# A nanobody at the surface of SarZ

The starting design was a 122-residue nanobody modelled against the HTH-type transcriptional regulator SarZ from Dysgonomonas, possibly a single domain of that protein. Nothing was measured in the laboratory: all structures and effects on binding were computed.

Target sequence: MTYNNQTILSSEFEKIVLKFGKIIIKNRKKILNQFDLSFTQFEILTAIFDSSNKGEDLIQIRLSDITLIDAMTVSTVLRCLQKKGLVKRERDEINTRILKITLSEQGELIYNQIICELEKVRINFHKGFDKILLLKLRLKLEQSLSKYYFI

Starting nanobody: QVQLQESGGGLVQAGGSLRLSCAASGTILSIGFTGWYRQAPGKERELVAGIFPNGRTKYADSVKGRFTISRDNAKNTVYLQMNSLKPEDTAVYYCAVIYYPPGRRGERETYWGQGTQVTVSS

Structure prediction before any mutation:
Amino acid sequence: MTYNNQTILSSEFEKIVLKFGKIIIKNRKKILNQFDLSFTQFEILTAIFDSSNKGEDLIQIRLSDITLIDAMTVSTVLRCLQKKGLVKRERDEINTRILKITLSEQGELIYNQIICELEKVRINFHKGFDKILLLKLRLKLEQSLSKYYFI
Amino acid sequence: QVQLQESGGGLVQAGGSLRLSCAASGTILSIGFTGWYRQAPGKERELVAGIFPNGRTKYADSVKGRFTISRDNAKNTVYLQMNSLKPEDTAVYYCAVIYYPPGRRGERETYWGQGTQVTVSS
């Protein structure tokens, strides 16, 4: 009956978090492949979509900070997404060093349809979970993450 | 075969209200984007309001606060409640569904209804 609960709980929690992370990534990649999108392309689309929902102008230089993806990869992926007709890149009329990024009409429609497919998986993942426990856990994780995201 | 049937159009005085309905065969409304589009004489067809499968909505700026789109999945029907109607809202209103079938590399299917006339007199 005796064991070190502190060490075992910490190790088991990390293992569980990693396993759920792998399952989420695997399910997302499966869905994204059906729409000819990589995981990185989807991450960048998500950042563009989130900025648009907030009514914020998004410039290309901010995407690396938002996504934690290096600037060269962001530039390469944006060119690919533009060729696919999913995003638009336009130079600012006043400061031509600024590239404004928005979703195209097609990009918005595809992104939202993918979100609907991902929602089906997320709903199954949440089945049987206590809502109050989930809210408390989410708040604690968000507090913890803020120490690593903008330090 | 997907069929879309609009109803609820007609003549109404400025400031009045109308409710348009778009009934679909099958489950296409639950898996695609459903939009109400309008076309006034001499103008291009424009999106007025749309609803995504997850229930998120979008509206043209010209109708925000006056029009409300909603969906009844049990009846396979999407509604457009139009309040505070103005003469410039006069147009043929079309229901459309846009769907991107998985595994088709971003190809889309678009289904249109026949249209219903809305006329707003001043």
């Amino acid at each position: 009956m005796t064991y070190n609960n502190q060490t075992i709980l910490s190790s088991e929690f990390e293992k569980i978090v990693l396993k759920f992370g792998k399952i989420i990534i695997k399910n997302r990649k499966k869905i994204l492949n059906q729409f000819d999108l990589s995981f990185t392309q989807f991450e960048i689309l998500t950042a563009i979509f989130d900025s648009s929902n907030k009514g914020e102008d998004l410039i290309q230089i901010r995407l690396s900070d938002i996504t934690l993806i290096d600037a060269m990869t962001v530039s390469t992926v944006l060119r690919c997404l533009q060729k696919k007709g999913l995003v638009k890149r336009e130079r600012d009329e006043i400061n031509t060093r600024i590239l404004k990024i928005t979703l195209s009409e097609q990009g918005e429609l595809i992104y939202n349809q993918i979100i609907c497919e991902l929602e089906k998986v997320r709903i199954n993942f949440h089945k049987g979970f206590d809502k109050i426990l989930l809210l408390k856990l989410r708040l604690k994780l968000e507090q913890s993450l803020s120490k690593y995201y903008f330090i | 075969q997907v069929q879309l049937q609009e109803s609820g159009g007609g003549l109404v005085q400025a400031g009045g209200s109308l409710r348009l309905s778009c009934a679909a065969s099958g489950t296409i409304l639950s898996i695609g984007f459903t939009g109400w589009y309008r076309q006034a004489p001499g103008k291009e067809r424009e999106l007025v309001a749309g609803i995504f499968p997850n229930g998120r909505t979008k509206y043209a700026d010209s109708v925000k606060g006056r029009f409300t789109i909603s969906r009844d999945n049990a009846k396979n029907t999407v509604y457009l409640q139009m309040n505070s109607l103005k003469p410039e809202d006069t147009a043929v209103y079309y229901c459309a569904v846009i769907y991107y079938p998985p595994g088709r590399r971003g190809e889309r299917e678009t289904y249109w209804g026949q249209g219903t006339q809305v006329t707003v007199s001043s």

Numbering runs sequentially along each chain and follows no antibody scheme. The nanobody lay against a helical stretch of the target from Q106 to C116. Its CDR1 met target L109, CDR2 spanned E108 to C116 and reached F49, and CDR3 lay along Q106, L109, I110 and Q113 before extending to Q34.

Each step changed the nanobody and was compared with the parent, the best design up to that point.

## The loops along the target helix

Step 1 combined P53I + Y99T. Binder P53 had rested on target C116, and Y99 on target Q113. The pair was predicted to destabilize the complex greatly, and no reliable binding arrangement emerged. Losing proline's backbone constraint or tyrosine's broad ring could each have been responsible.

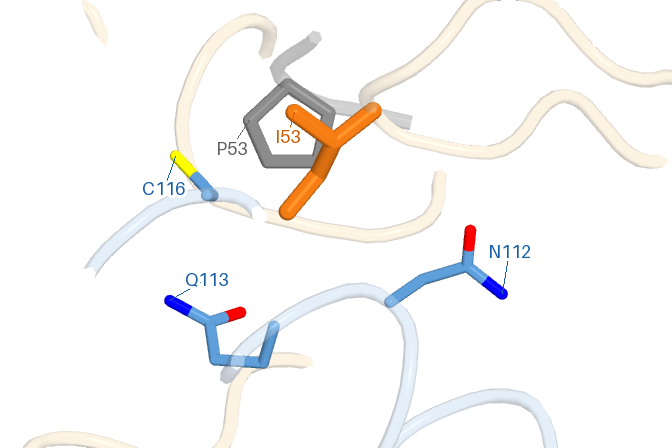
P53I near target N112, Q113 and C116, with the old side chain in gray, the new one in orange and target residues in blue. Only one of the repeated predictions is pictured each time, with dashes for its possible hydrogen bonds; the discussion ignores those that don't recur across predictions.

Step 2 made F33L, at a CDR1 ring that lay against target L109. This was predicted to destabilize the complex, leaving the nanobody's placement uncertain. Since leucine is also hydrophobic, the position probably depended on phenylalanine's size or flat shape.

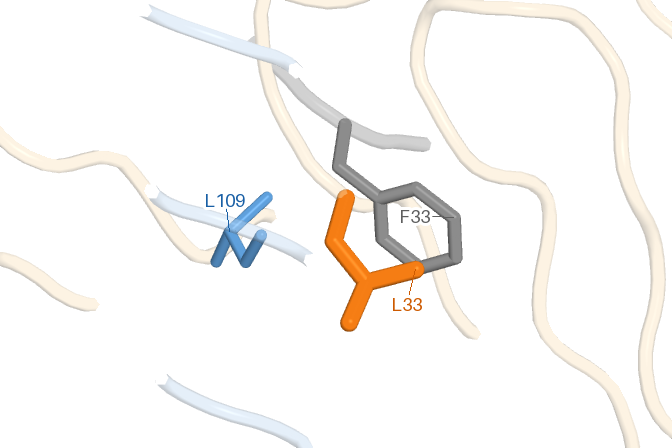
F33L beside target L109.

In step 3, I98R + Y99F altered neighbouring CDR3 residues that touched target L109 and Q113, respectively. A large destabilization was predicted, without a dependable model of the complex. A charge next to L109 seemed the harsher change, but the loss of the tyrosine hydroxyl could not be cleared of blame.

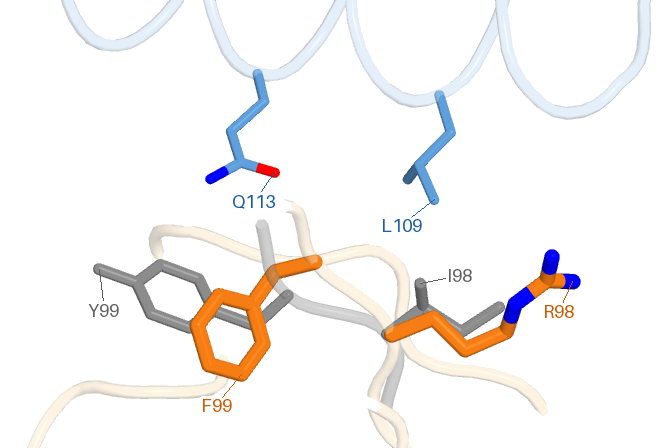
I98R + Y99F with target L109 and Q113.

Step 4 tried F52I + Y99T. Binder F52 had covered target E108, L109 and N112, while Y99 met Q113. The prediction was a less stable complex with no well-defined orientation. Both substitutions replaced rings with smaller, branched side chains, which may have covered the helix poorly.

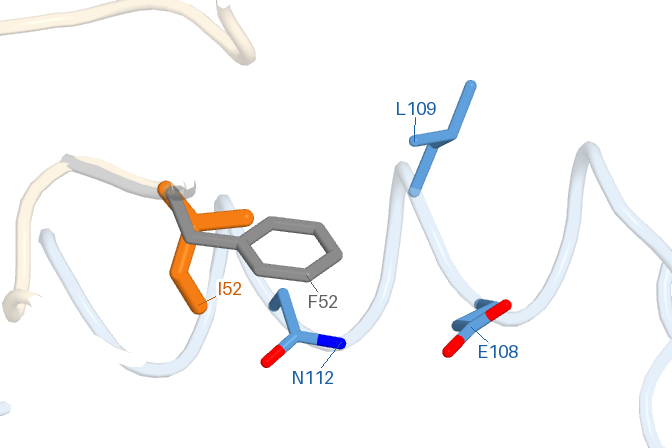
F52I near target E108, L109 and N112, with the variant laid onto the parent's pose.

## The edges near target F49 and Q34

R56K + R105W made up step 5. Binder R56 had leaned on target F49 and hydrogen-bonded to N112, whereas R105 only grazed target Q34 and D36. Together they were predicted to destabilize the complex, and the new contacts could not be trusted. Lysine keeps the charge but lacks arginine's flat guanidinium group, and tryptophan adds rigid bulk; either might have mattered.

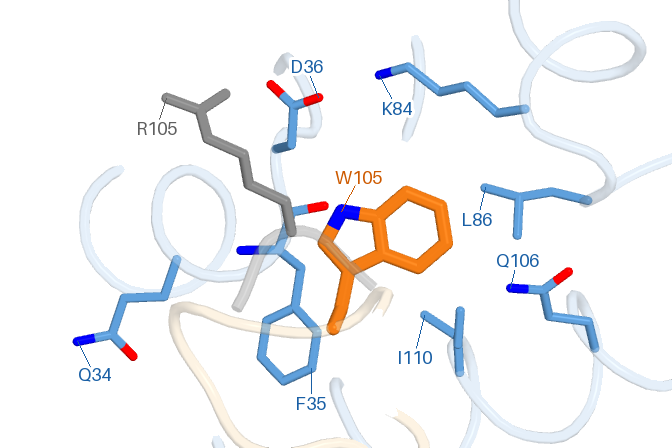
R105W among target residues including Q34, F35 and D36.

Step 6 introduced I31L + P102Y, where I31 had brushed target Q113 and P102 had sat against target Q34. Predicted stability fell sharply, and the model could not place the nanobody with confidence. Removing proline may have disturbed the shape of CDR3, although I31L was not separately assessed.

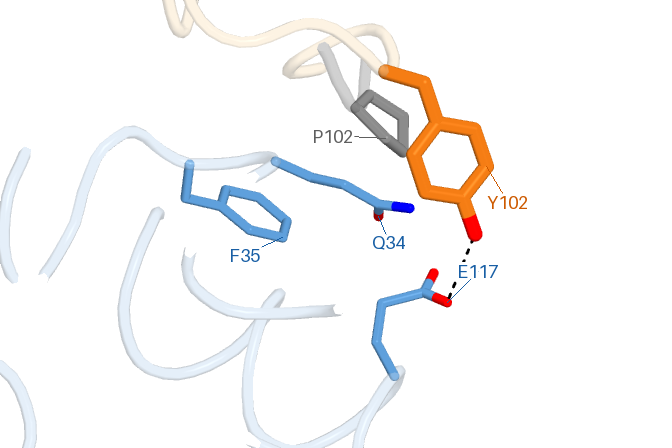
P102Y near target Q34, F35 and E117.

Step 7 was G103N, at a glycine whose backbone hydrogen-bonded to the backbone of target Q34. It was predicted to leave stability essentially unchanged, and the parent was retained. N103 kept that bond and added side-chain packing against Q34. A bond between backbones needs no particular side chain, which may explain the tolerance.

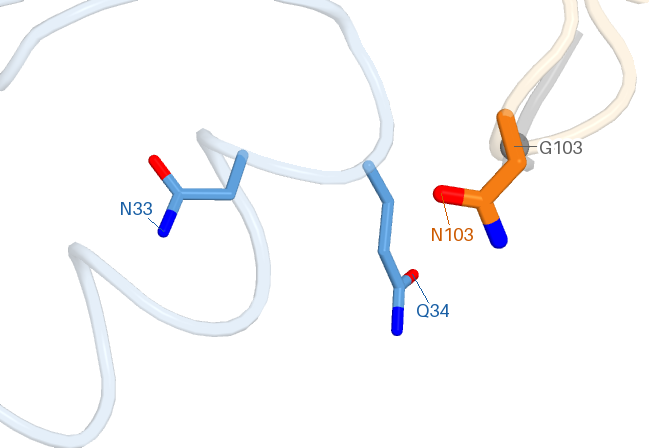
G103N beside target N33 and Q34.

## The aromatic contacts of CDR2 and CDR3

In step 8, Y100P replaced a ring that touched target Q106, L109 and I110, on a residue whose backbone hydrogen-bonded to Q113. The substitution was predicted to destabilize the complex severely, and no credible pose was found. Proline removes both the aromatic surface and the backbone NH while restricting the loop, so several causes were plausible.

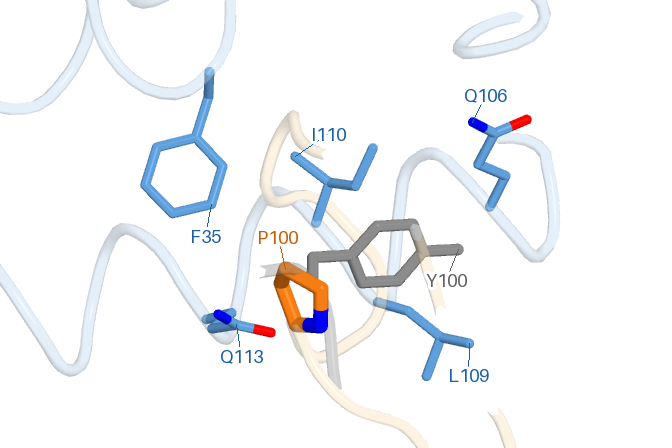
Y100P near target F35, Q106, L109, I110 and Q113, with the variant laid onto the parent's pose.

Step 9 paired F52Y + G103S, changing the ring over target E108, L109 and N112 and the glycine bonded to target Q34. The complex was predicted to be less stable, with its geometry unresolved. Because position 103 had accepted asparagine, suspicion fell on the added hydroxyl at 52, though serine was never tried alone.

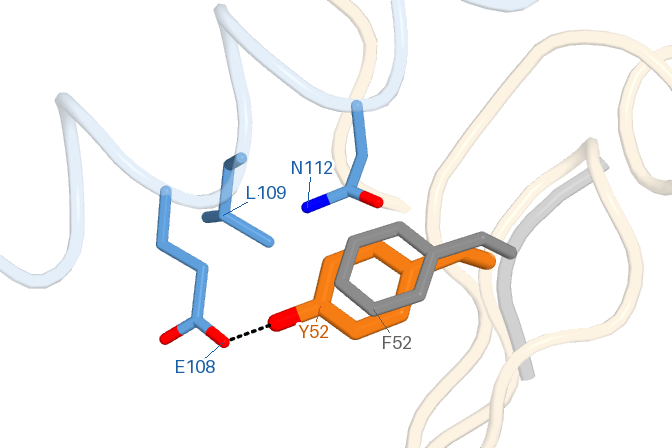
F52Y with target E108, L109 and N112.

R56F + Y99Q followed in step 10, altering R56's contacts with target F49 and N112 and Y99's with target Q113. The model predicted strong destabilization and offered no convincing arrangement. Phenylalanine cannot reproduce arginine's side-chain hydrogen bond, and glutamine lacks tyrosine's ring, but their effects could not be separated.

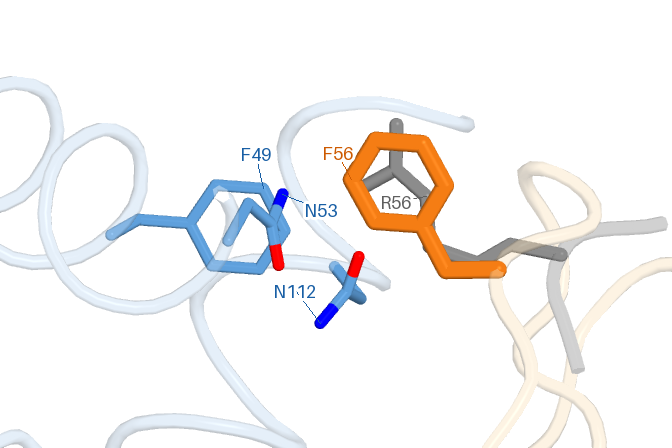
R56F near target F49, N53 and N112.

Step 11 made Y99R + G106L. Y99 had lain on target Q113, and binder G106 had only skimmed target Q106 and I110. The combination was predicted to destabilize the complex, and its pose was too uncertain to interpret. Like every earlier variant lacking Y99 it fared poorly, yet each of those also carried a second substitution.

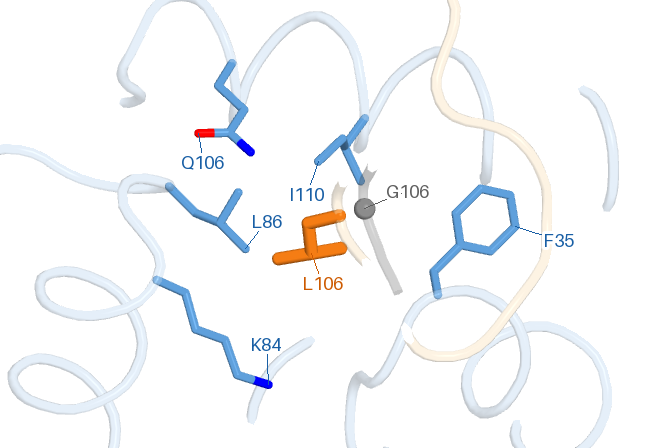
G106L among target F35, K84, L86, Q106 and I110.

## CDR3 between target F35 and Q113

Step 12 made Y100F, removing the hydroxyl from the ring that met target Q106, L109 and I110. This was predicted to stabilize the complex, and the variant became the parent. F100 kept those contacts and the backbone bond to Q113, and now also packed against target F35 and Q113. Binder P102 reached F35 too, and binder R108 gained a hydrogen bond to target Q106. The largely nonpolar patch probably suited a ring with no hydroxyl to bury.

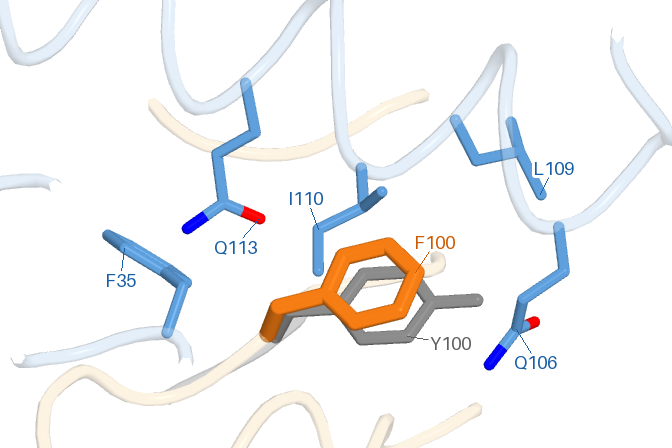
Y100F with target F35, Q106, L109, I110 and Q113.

Step 13 combined I31V + R105G. In the new parent, I31 lightly touched target Q113 and K120, and R105 formed a salt bridge with target D36. The pair was predicted to stabilize the complex and was carried forward. V31 remained peripheral, while G105 gave up the salt bridge and made a backbone-to-backbone hydrogen bond with target Q34. Glycine may have let the loop settle closer, though the gain could not be assigned to either substitution.

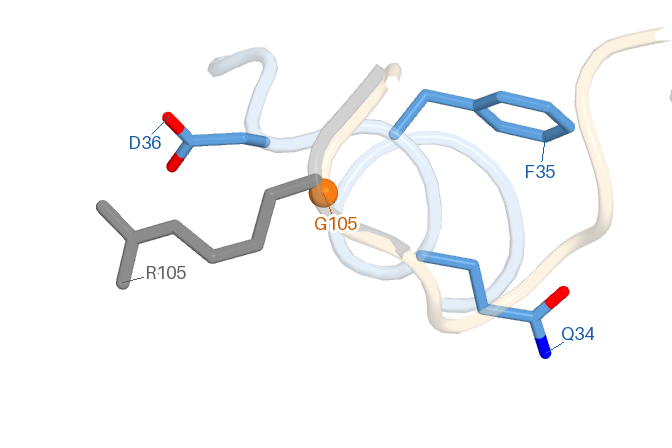
R105G near target Q34, F35 and D36.

In step 14, V31L + F100T changed the light contact with target Q113 and K120 and the ring amid target F35, Q106, L109, I110 and Q113. A much less stable complex was predicted, with no trustworthy placement. Threonine was probably too small and polar for this patch, but V31L may have contributed.

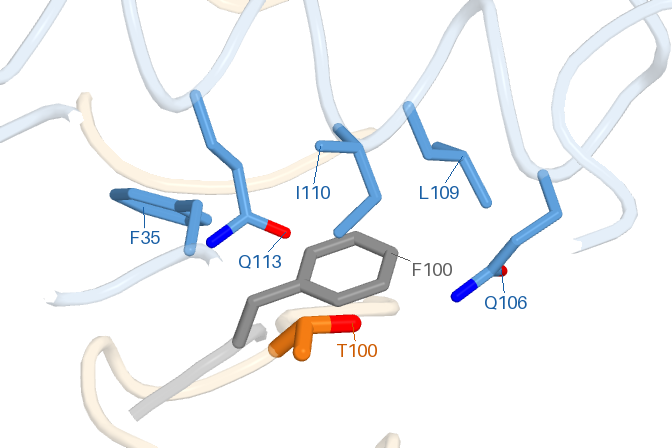
F100T with target F35, Q106, L109, I110 and Q113.

Step 15 applied V31I + F100Y to the same peripheral valine and buried-in ring, restoring their starting identities. These were predicted to destabilize the complex markedly. I31 made the same faint contacts, but Y100 no longer reached target F35, and binder R108 lost its bond to target Q106, even as binder F52 gained contact with L109. This mirrored step 12 and again pointed to the hydroxyl, without excluding an effect of V31I.

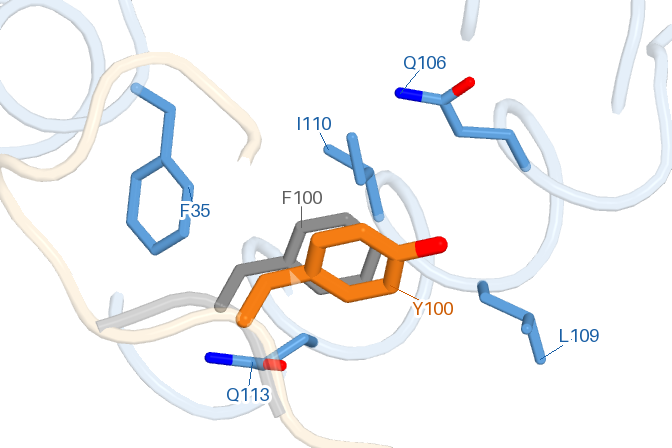
F100Y with target F35, Q106, L109, I110 and Q113.

## The flanks near target C116 and K84

Step 16 brought together N54L + G106L. Binder N54 had touched target C116, and G106 had only glancing contact with target Q34, F35, Q106 and I110. The variant was predicted to stabilize the complex and became the parent. L54 covered target I115 as well as C116, while L106 lay against target K84 and hydrogen-bonded through its backbone to target Q106. Binder F52 gained packing on L109 and P53 on N112, although R56 lost its bond to N112.

Both leucines plausibly added nonpolar contact, and neither could take sole credit. The presence of G106L here suggested that Y99R had been the problem in step 11, though the parents differed.

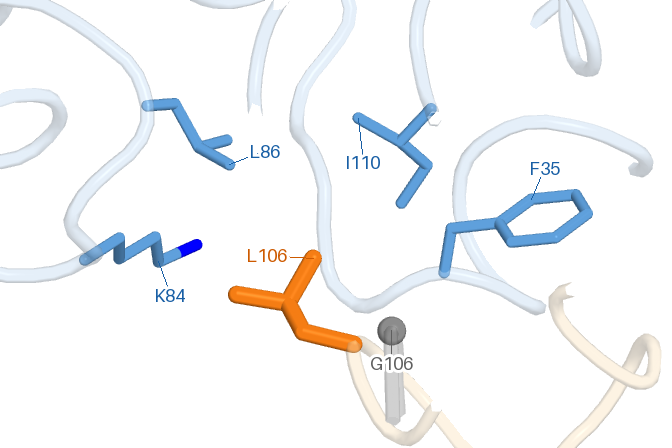
G106L near target F35, K84, L86 and I110.

Step 17 tried R56G + L106K. R56 then rested on target F49 and formed a salt bridge with target E108, and L106 met target K84 and Q106. The pair was predicted to destabilize the complex greatly. Neither new residue held a lasting contact, and the nanobody shifted. Binder P53 and L54 left C116, gaining contacts with L109 and N112, respectively, and binder K58 lost its salt bridge to E108. Removing the arginine may have loosened CDR2, while a lysine near K84 may have been repelled.

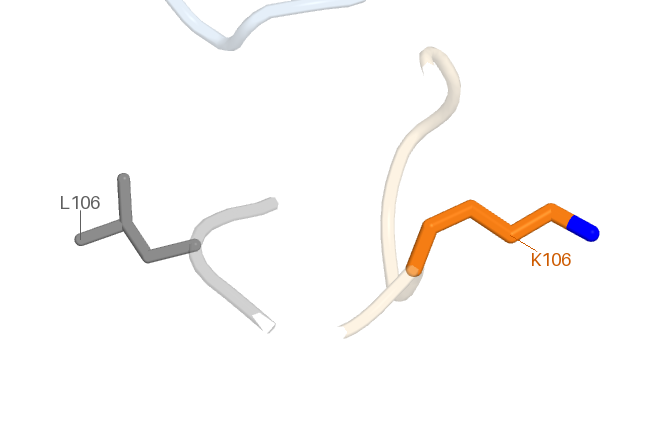
L106K, with the old binder laid onto the new pose and no target residue close enough to be drawn.

## The interface as a whole

The best design was that of step 16, carrying I31V + N54L + Y100F + R105G + G106L. It was predicted to form a far more stable complex than the starting design, with a confidently modelled interface.

Final nanobody: QVQLQESGGGLVQAGGSLRLSCAASGTILSVGFTGWYRQAPGKERELVAGIFPLGRTKYADSVKGRFTISRDNAKNTVYLQMNSLKPEDTAVYYCAVIYFPPGRGLERETYWGQGTQVTVSS

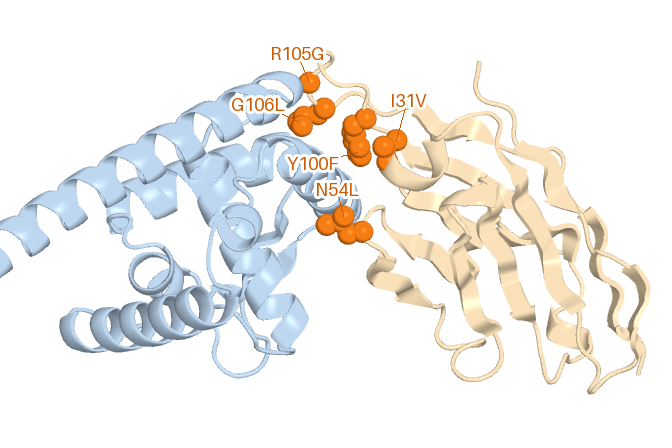
The whole final complex, with the target in pale blue, the binder in pale orange and side chains that differ from the start as orange spheres.

The predictions favored a nonpolar centre, with binder F33, F52, I98 and F100 gathered around target L109. Single substitutions gave the clearest evidence: phenylalanine was preferred to leucine at 33, and to tyrosine or proline at 100, where it also reached target F35 and I110. Support for keeping F52, P53, I98, Y99 and P102 was weaker, because they were changed only in pairs.

Around that centre, the favored design placed leucines at 54, beside target I115 and C116, and at 106, beside target K84. Binder R56 and K58 supplied positive charge opposite target E108, and R108 bonded to target Q106. Target Q34 was held through the backbone at 103, where glycine or asparagine served, and at 105, where glycine accompanied a small valine at 31.

The predictions argued against shrinking the central rings, adding a hydroxyl at 100 or putting proline there. More tentatively, they disfavored replacing R56 or Y99, and placing positive charge against target L109 or K84.